User: A histidine on a helix of HsaB, the reductase subunit of an actinomycete flavin-dependent monooxygenase, lies amid the site my 63-residue minibinder is modelled to cover. How do the two proteins meet?

Target: MNAPEDQMWTIGGPVDAVAMRHTMAAFPSGVTILTTRLGERSVGMTISSFASVSICPPLLLQCVARGAGSLPAFRIGGSVAVNILARDQAHLAHRFASKVENRFEGVEFDTDDNGCPVLAGAAASVSGFIDRIYDAGDHVILLIRACVVRRDETLPLLYYAGRMHDWMDTVGSMVAS

Starting binder: SEEYARLRAELDSLFAQIAALRREIKRNGATEENQRRLEELEEQYEDLAQYLKDEFPDDYEFF

Co-folded model of the target and the binder:
Amino acid sequence: MNAPEDQMWTIGGPVDAVAMRHTMAAFPSGVTILTTRLGERSVGMTISSFASVSICPPLLLQCVARGAGSLPAFRIGGSVAVNILARDQAHLAHRFASKVENRFEGVEFDTDDNGCPVLAGAAASVSGFIDRIYDAGDHVILLIRACVVRRDETLPLLYYAGRMHDWMDTVGSMVAS
Amino acid sequence: SEEYARLRAELDSLFAQIAALRREIKRNGATEENQRRLEELEEQYEDLAQYLKDEFPDDYEFF
């Protein structure tokens, strides 16, 4: 156990923001849009930090920067939908990461039973509520209880090295093999 | 800036065109022509969105 009294100094330089971002970019992910309803207003933001946490109870997490303008809409007990984007939805990922007046303009969506936007054509979606919020440095971790899940047969949007990718010939060859 | 505002308006126009074409395809079915047109619009959108992300990072919420 590497407790402080056993002190083993690790070799390496300081981790600054550039090094952290560069290193984390080596891990590929999907892309989500987290949505909620605040009064009559729909709220949504693009998030790539997503992990399955638990099967019983069904839990997932998402991390949100403290400076995100939409963060105040996401509260403990609040209803949310997590929209896992499909391969043809990179434009939605960009839209919901942009500081535009109305992110939902021109966006086709249904609403779940709690009023949260469920984006048409998404590869999958999860309706649920925020169970807990943990402080985590310059982010918070939203622990979300899944109540309803939906899955389509479309392939997901890929995110790697700070860019969105599609299922190209190289990826298709790997999948086919 | 004036450059950003102009390019943002172009991006929003591309978004609206993509949305309209997706509704047309959903309503009337896909053809080779409208699928090709959609792919072209999506590529134009991605190129411009990436340019705005790279050149105007203060207006982008990185994820």

Advisor: That residue is the target's His94. The binder's second helix lies against it, the first helix covers target His91, and a C-terminal tail follows target Ala97 to Lys99. All structures and binding effects here are computed, not measured. Every mutation is in the binder, and each mutant is compared with the baseline, the best design so far.

User: Binder Glu46 and Ala49 touch target His94, Asp59 pairs backbones with target Lys99, and Glu61 salt-bridges target Arg103. How does the interaction change with glutamate 46 to asparagine, alanine 49 to serine, aspartate 59 to glutamate and glutamate 61 to tryptophan?

Advisor: The predicted interaction is greatly diminished, with no reliable placement of the binder. Losing the acids facing target His94 and Arg103 may contribute, but no mutation is isolated.

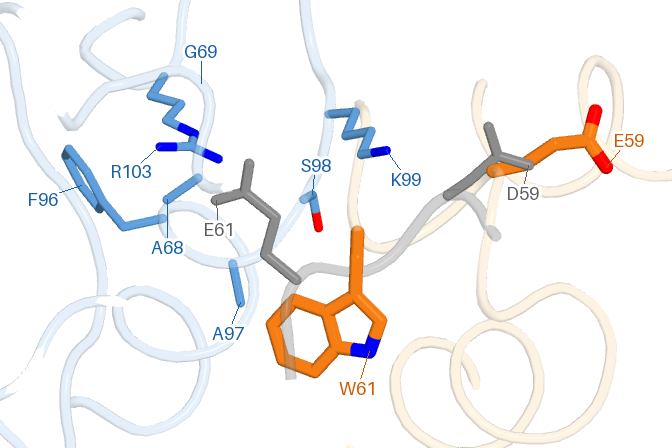
Glutamate 61 to tryptophan and aspartate 59 to glutamate, overlaid on the baseline pose, with old side chains gray, new ones orange and target residues, including Lys99 and Arg103, blue. These views use one predicted model apiece and draw its polar contacts as dashes; the text goes by what most predictions agree on, which may be fewer bonds.

User: In which direction do phenylalanine 15 to tryptophan, alanine 19 to lysine, tyrosine 45 to lysine and aspartate 59 to histidine push binding? The old residues meet, respectively, the target's Leu92 patch, Gly106 (faintly), His91 and His94, and Lys99.

Advisor: Steeply downward, in the prediction. No dependable complex emerges, so crowding by tryptophan and lost ring packing against the histidines are only possible explanations.

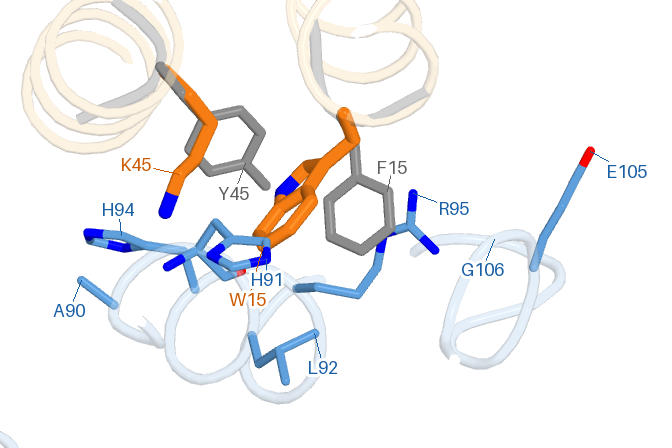
Phenylalanine 15 to tryptophan and tyrosine 45 to lysine, overlaid on the baseline pose near target His91, Leu92 and His94.

User: Could isoleucine 18 to lysine, glutamine 50 to tyrosine, tyrosine 60 to methionine and phenylalanine 63 to tyrosine give a tighter hold? Their present target partners include His91, Arg163, His94 and Tyr159, respectively.

Advisor: No, a much looser hold is expected, and the arrangement is uncertain. Adding polar groups where binder Ile18 and Phe63 make nonpolar contacts may be costly.

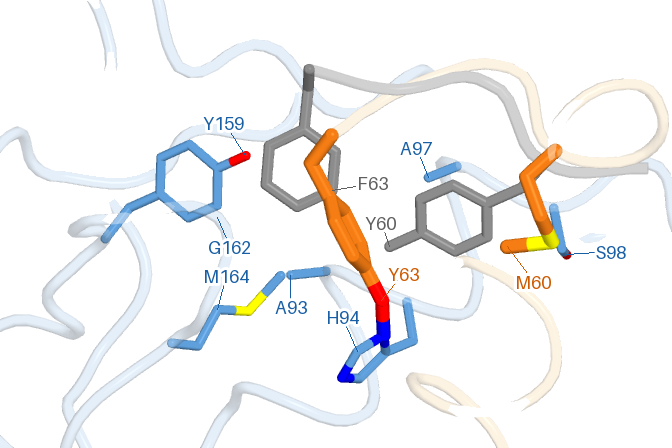
Phenylalanine 63 to tyrosine and tyrosine 60 to methionine, near target His94, Ala97 and Tyr159.

User: Binder Glu42 grazes target Asp88, Tyr45 leans on both target histidines, and Tyr60 hydrogen-bonds to target His94. State how glutamate 42 to lysine, tyrosine 45 to phenylalanine and tyrosine 60 to phenylalanine alter the interaction.

Advisor: The computed interaction is diminished, with no trustworthy contacts to inspect. Two hydroxyls vanish and a charge reverses, and any of these could be responsible.

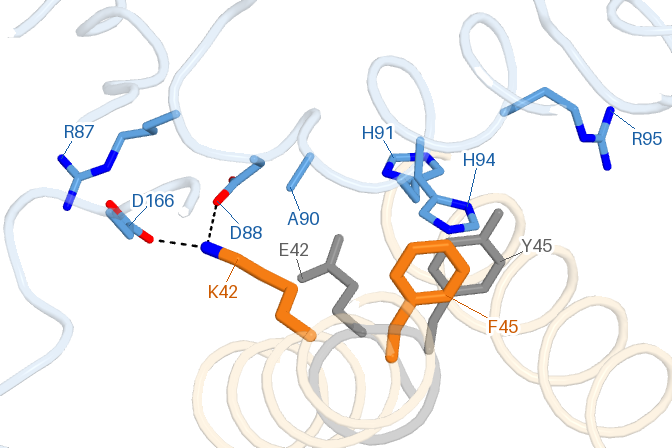
Tyrosine 45 to phenylalanine and glutamate 42 to lysine, near target Asp88, His91 and His94.

User: Which way does tyrosine 60 to phenylalanine alone push binding? Besides bonding to target His94, this tail residue rests on target Ala97.

Advisor: Downward, as modelled, and the binder's position becomes unclear. Only the hydroxyl is removed, which suggests that its hydrogen bond helps secure the tail in this baseline.

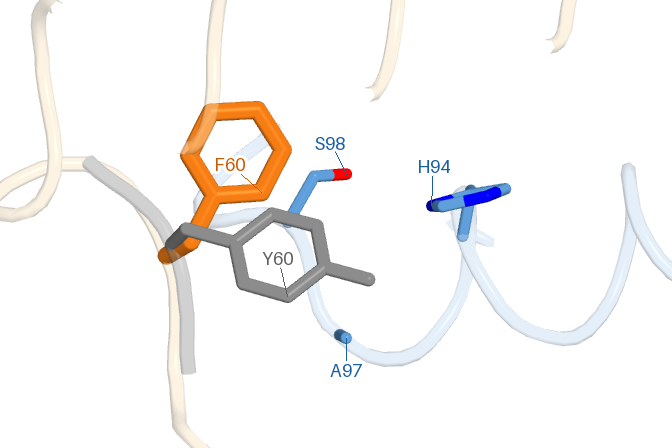
Tyrosine 60 to phenylalanine, beside target His94, Ala97 and Ser98.

User: Could arginine 8 to leucine, tyrosine 45 to lysine, alanine 49 to histidine and glutamate 61 to valine tighten the hold? Binder Arg8 hydrogen-bonds to target Ser98, Tyr45 and Ala49 meet target His94, and Glu61 pairs with target Arg103.

Advisor: No, the predicted hold is far looser, without a settled structure. Plausibly, the mutant loses polar links while crowding target His94.

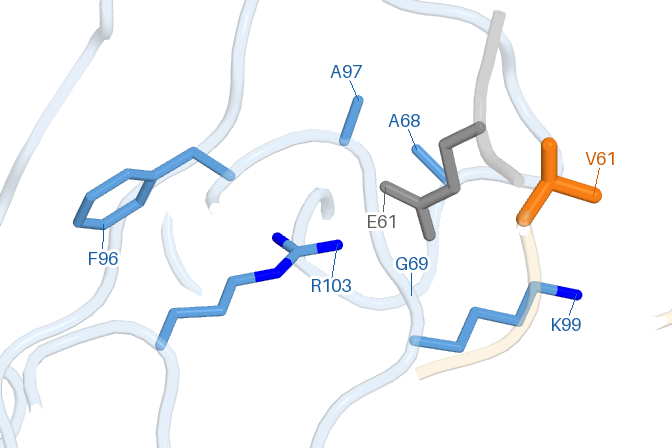
Glutamate 61 to valine, overlaid on the baseline pose near target Ala97, Lys99 and Arg103.

User: Binder Ala49 touches target His94, Glu61 meets target Ala97 and Arg103, and Phe63 nestles among target Val31, Thr46, Ala97, Tyr159 and Met164. How do alanine 49 to valine, glutamate 61 to aspartate and phenylalanine 63 to isoleucine alter the interaction?

Advisor: It is predicted to be sharply diminished. No credible pose shows why, though each mutation keeps its broad chemical class, which points toward size or shape.

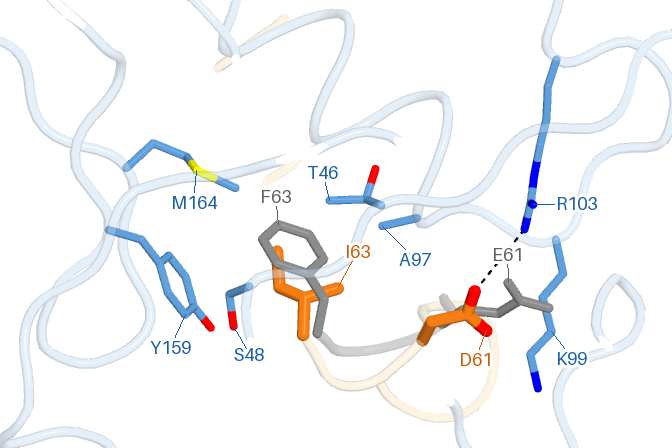
Phenylalanine 63 to isoleucine and glutamate 61 to aspartate, near target Thr46, Arg103 and Tyr159.

User: In the binder's second helix, Glu46 lies against target His94 and hydrogen-bonds to it. Where does glutamate 46 to lysine push binding?

Advisor: Far downward, by the computation, leaving no well-defined complex. A carboxylate can accept a hydrogen bond from histidine and a charged lysine cannot, which probably explains the loss.

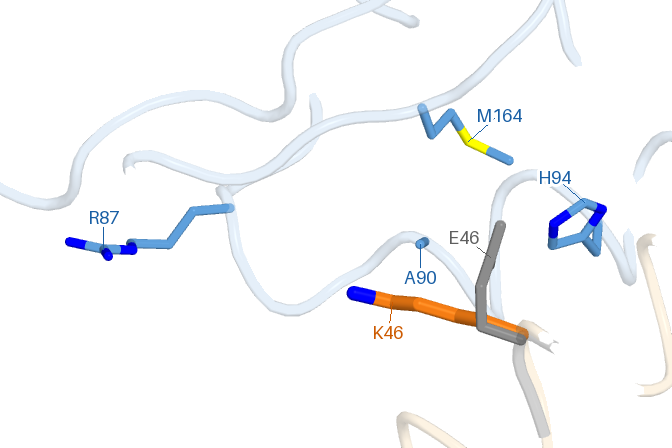
Glutamate 46 to lysine, overlaid on the baseline pose near target Arg87, His94 and Met164.

User: Could tyrosine 45 to phenylalanine, aspartate 59 to histidine and phenylalanine 63 to isoleucine give a tighter hold? The originals contact the target's histidines, Lys99 backbone and Tyr159 pocket, respectively.

Advisor: Yes, a tighter hold is predicted, and this mutant becomes the baseline. Binder Phe45 still covers both histidines, and His59 keeps the backbone bond. Binder Ile63 touches target Thr46, Ala97 and Tyr159, giving up Val31, Met164 and the hydrogen bond to Tyr159. These contacts do not explain the gain, and no one mutation can take the credit.

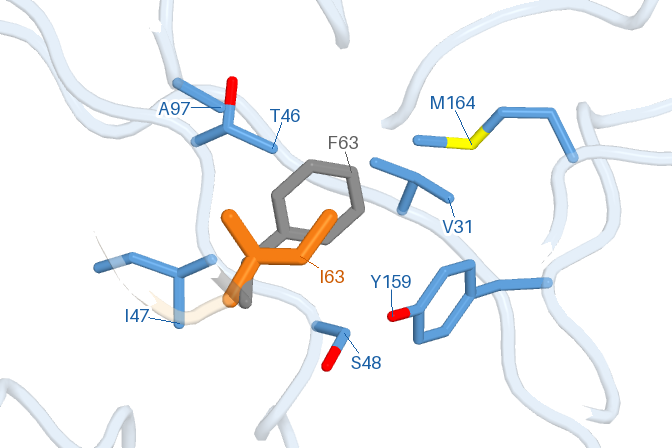
Phenylalanine 63 to isoleucine, among target Thr46, Ala97 and Tyr159.

User: Binder Ala49 sets its methyl group against target His94. State how alanine 49 to valine, by itself, alters the interaction.

Advisor: The modelled interaction is greatly diminished, and the binder cannot be placed with confidence. The helix probably passes too close to the histidine to fit a branched side chain.

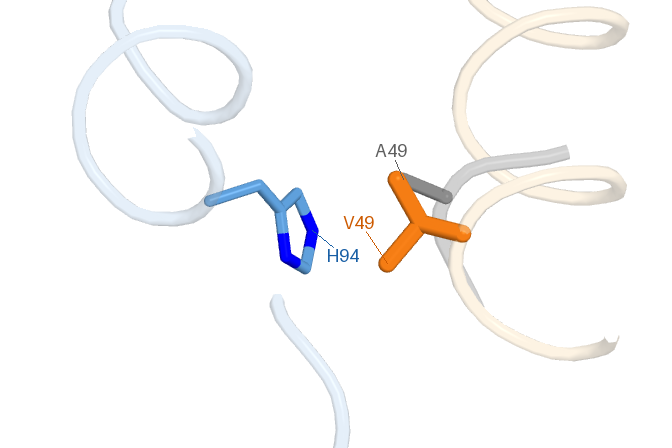
Alanine 49 to valine, beside target His94.

User: Binder Glu42 skims target Asp88, and Asp54 has no lasting partner. Binder Tyr60 now rests on target Ser98, while Glu61 reaches target Ala68, Gly69, Ala97, Lys99 and Arg103. In which direction do glutamate 42 to lysine, aspartate 54 to arginine, tyrosine 60 to phenylalanine and glutamate 61 to aspartate push binding?

Advisor: Upward, in the prediction, so all four enter the baseline. Binder Lys42 salt-bridges target Asp166, Arg54 stays free, Phe60 remains on target Ser98, and Asp61 retains target Ala97 and Arg103. Binder Glu46 and Gln50 gain hydrogen bonds to the target backbone at Met164 and Gly162, while binder Arg22 and Lys53 lose theirs and Glu39 nears the like-charged target Asp166.

The new salt bridge may help, though it is not isolated. Binder Tyr60 already lacks its bond to target His94, which may make the hydroxyl dispensable here.

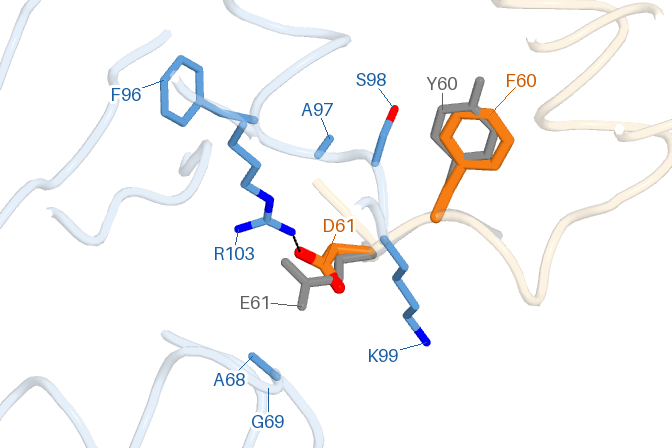
Glutamate 61 to aspartate and tyrosine 60 to phenylalanine, near target Ala97, Ser98 and Arg103.

User: In the binder's tail, Phe62 lies against target Arg21. Could phenylalanine 62 to proline tighten the hold?

Advisor: No, the computed hold is much looser. The proline only brushes target Thr46, and the binder shifts position. Losing the aromatic ring and constraining the backbone could both matter.

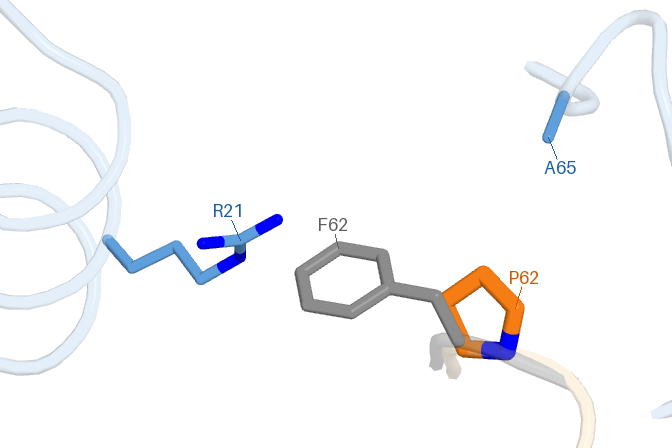
Phenylalanine 62 to proline, near target Arg21 and Ala65.

User: Binder Glu46 bonds to target His94 and Met164, Gln50 to target Gly162, and Phe60 touches target Ser98. How do glutamate 46 to leucine, glutamine 50 to threonine and phenylalanine 60 to leucine alter the interaction?

Advisor: It is expected to be severely diminished, with the geometry unresolved. Leucine cannot make glutamate's side-chain hydrogen bonds, which fits the result for lysine there, although the other mutations may contribute.

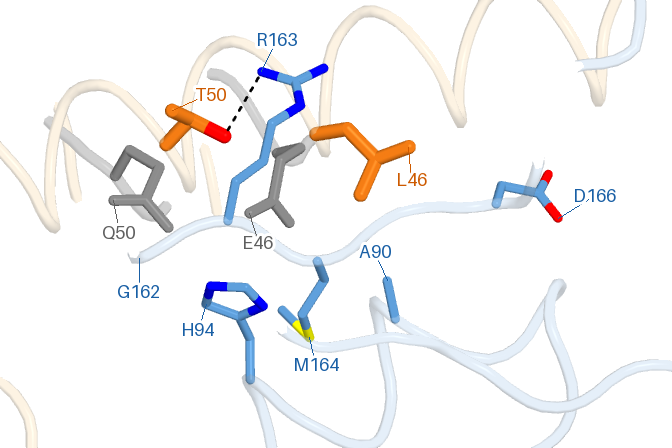
Glutamate 46 to leucine and glutamine 50 to threonine, near target His94, Gly162 and Met164.

User: Which way do glutamate 39 to glutamine, phenylalanine 45 to asparagine and aspartate 58 to proline push binding? Binder Glu39 sits near target Asp166, Phe45 covers the target histidines, and the Asp58 backbone bonds to target Lys99.

Advisor: Strongly downward, as predicted, with no convincing bound structure. Any relief of repulsion may be outweighed by the missing ring or a stiffened tail.

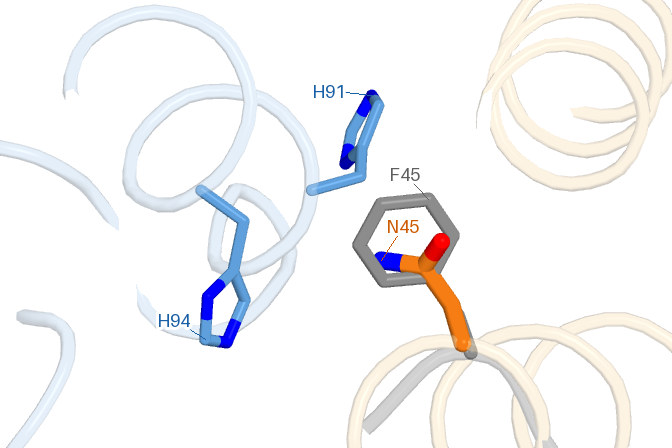
Phenylalanine 45 to asparagine, overlaid on the baseline pose beside target His91 and His94.

User: From the binder's first helix, Phe15 presses on target His91, Leu92, Arg95 and Val107. Could phenylalanine 15 to alanine give a tighter hold?

Advisor: No, a far looser one is modelled. Alanine scarcely reaches target His91, binder Ile18 loses that histidine, and binder Ile63 loses target Ser48. The ring appears to be an anchor that also steadies other contacts.

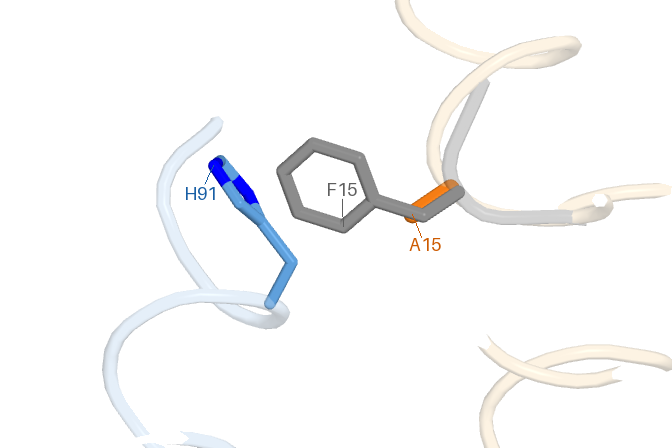
Phenylalanine 15 to alanine beside target His91, with the old binder overlaid on the new pose.

User: Binder Lys53, late in the second helix, now just grazes target Gly162. State how lysine 53 to isoleucine alters the interaction.

Advisor: The predicted interaction is enhanced, making this the baseline. Isoleucine lightly touches target His94, and binder Arg8 no longer sits close to the like-charged target Arg95. Shedding a poorly paired charge may help, but so faint a contact explains little.

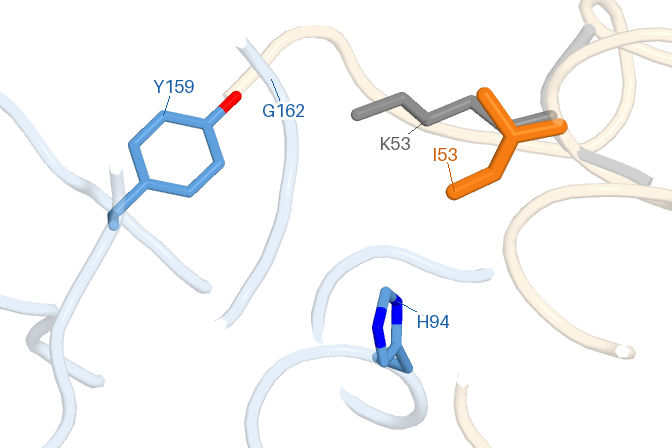
Lysine 53 to isoleucine, near target His94, Tyr159 and Gly162.

User: Binder Ala19 and Arg23 skim target Gly106 and Glu108, Asp47 salt-bridges target Arg163, and Phe60 meets target Ser98. Where do alanine 19 to asparagine, arginine 23 to valine, aspartate 47 to isoleucine and phenylalanine 60 to isoleucine push binding?

Advisor: Far downward, by the computation, and the new contacts are uncertain. The lost salt bridge and the lost tail ring are both plausible causes.

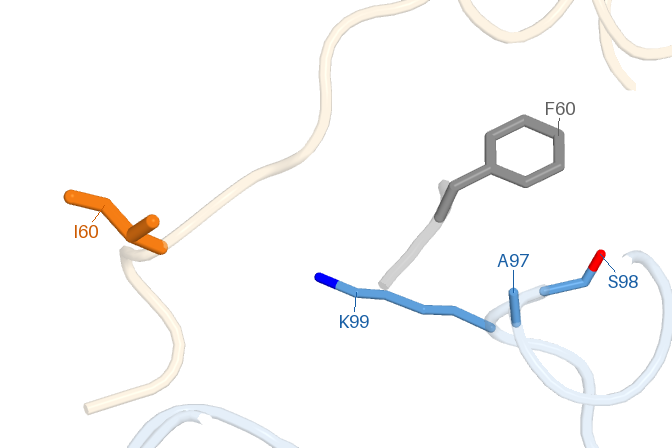
Phenylalanine 60 to isoleucine, overlaid on the baseline pose near target Ala97, Ser98 and Lys99.

User: Could arginine 27 to glutamate, lysine 42 to tyrosine, histidine 59 to glutamate and aspartate 61 to phenylalanine tighten the hold? Binder Arg27 has no stable contact, Lys42 and Asp61 salt-bridge target Asp166 and Arg103, and His59 pairs backbones with target Lys99.

Advisor: No, the expected hold is much looser. Binder Tyr42 bonds to the backbone of target Asp88, Glu27 stays free, and Glu59 and Phe61 keep their backbone bonds. Both salt bridges disappear, however, and binder Ile63 leaves target Ala97. Those losses may outweigh the gains, which include a bridge from binder Lys26 to target Glu108.

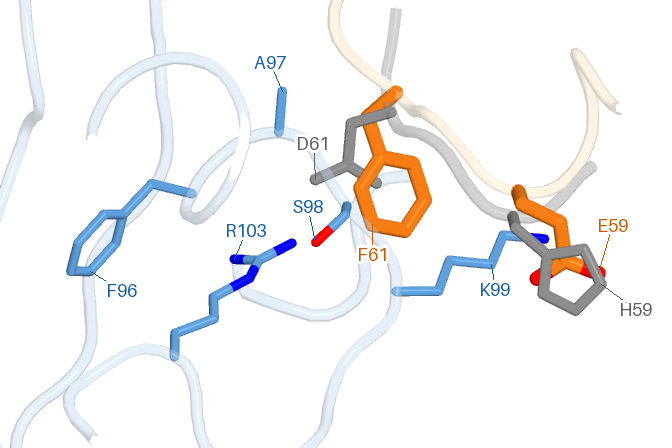
Aspartate 61 to phenylalanine and histidine 59 to glutamate, near target Ala97, Lys99 and Arg103.

User: Binder Phe15 still sits on target His91, Leu92, Arg95 and Val107. How does phenylalanine 15 to lysine alter the interaction?

Advisor: The computed interaction is greatly diminished, with no secure placement. Lysine probably cannot replace the broad nonpolar face, and it would bring positive charge near target Arg95.

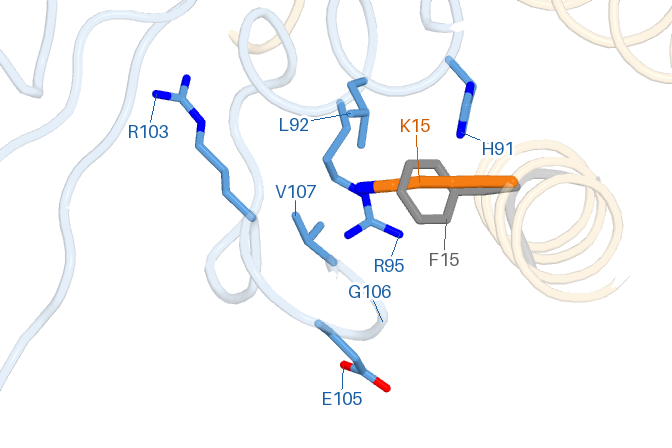
Phenylalanine 15 to lysine, overlaid on the baseline pose near target His91, Leu92, Arg95 and Val107.

User: Which design comes out best, and what does this target want from a binder?

Advisor: The current baseline, predicted to bind far better than the start: SEEYARLRAELDSLFAQIAALRREIKRNGATEENQRRLEELKEQFEDLAQYLIREFPDHFDFI

It carries Lys42, Phe45, Ile53, Arg54, His59, Phe60, Asp61 and Ile63 in place of the original residues.

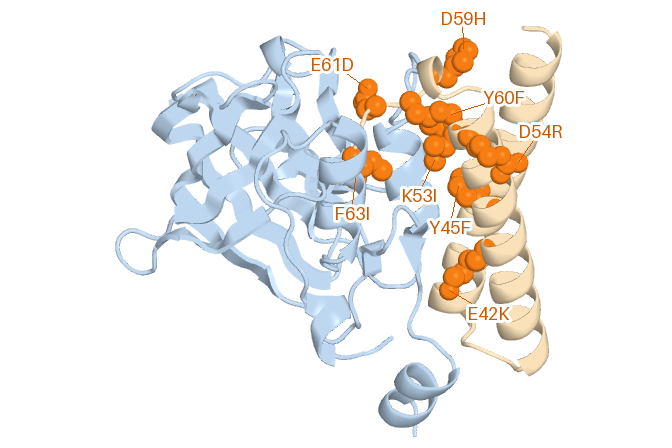
The final complex, with the target pale blue, the binder pale orange and side chains that differ from the start as orange spheres.

The predictions favor a close fit around target His91 and His94. On the binder, that means phenylalanine at 15, a hydrogen-bonding glutamate at 46 and a small alanine at 49, each supported by single mutations, as is isoleucine over lysine at 53. An aromatic ring at 45 also seems preferred, though that evidence comes from combined mutations.

In the tail, they favor backbone pairing with target Ala97 and Lys99, binder Phe62 against target Arg21, and probably a ring at 60 and a nonpolar residue at 63. Around this core, the best design matches charges: binder Arg22, Lys42, Asp47 and Asp61 face target Asp88, Asp166, Arg163 and Arg103, respectively.

The predictions disfavor shrinking or charging binder position 15, reversing the charge at 46, adding bulk at 49 and putting proline at 62. Less certainly, they also disfavor trading salt bridges for uncharged bulk.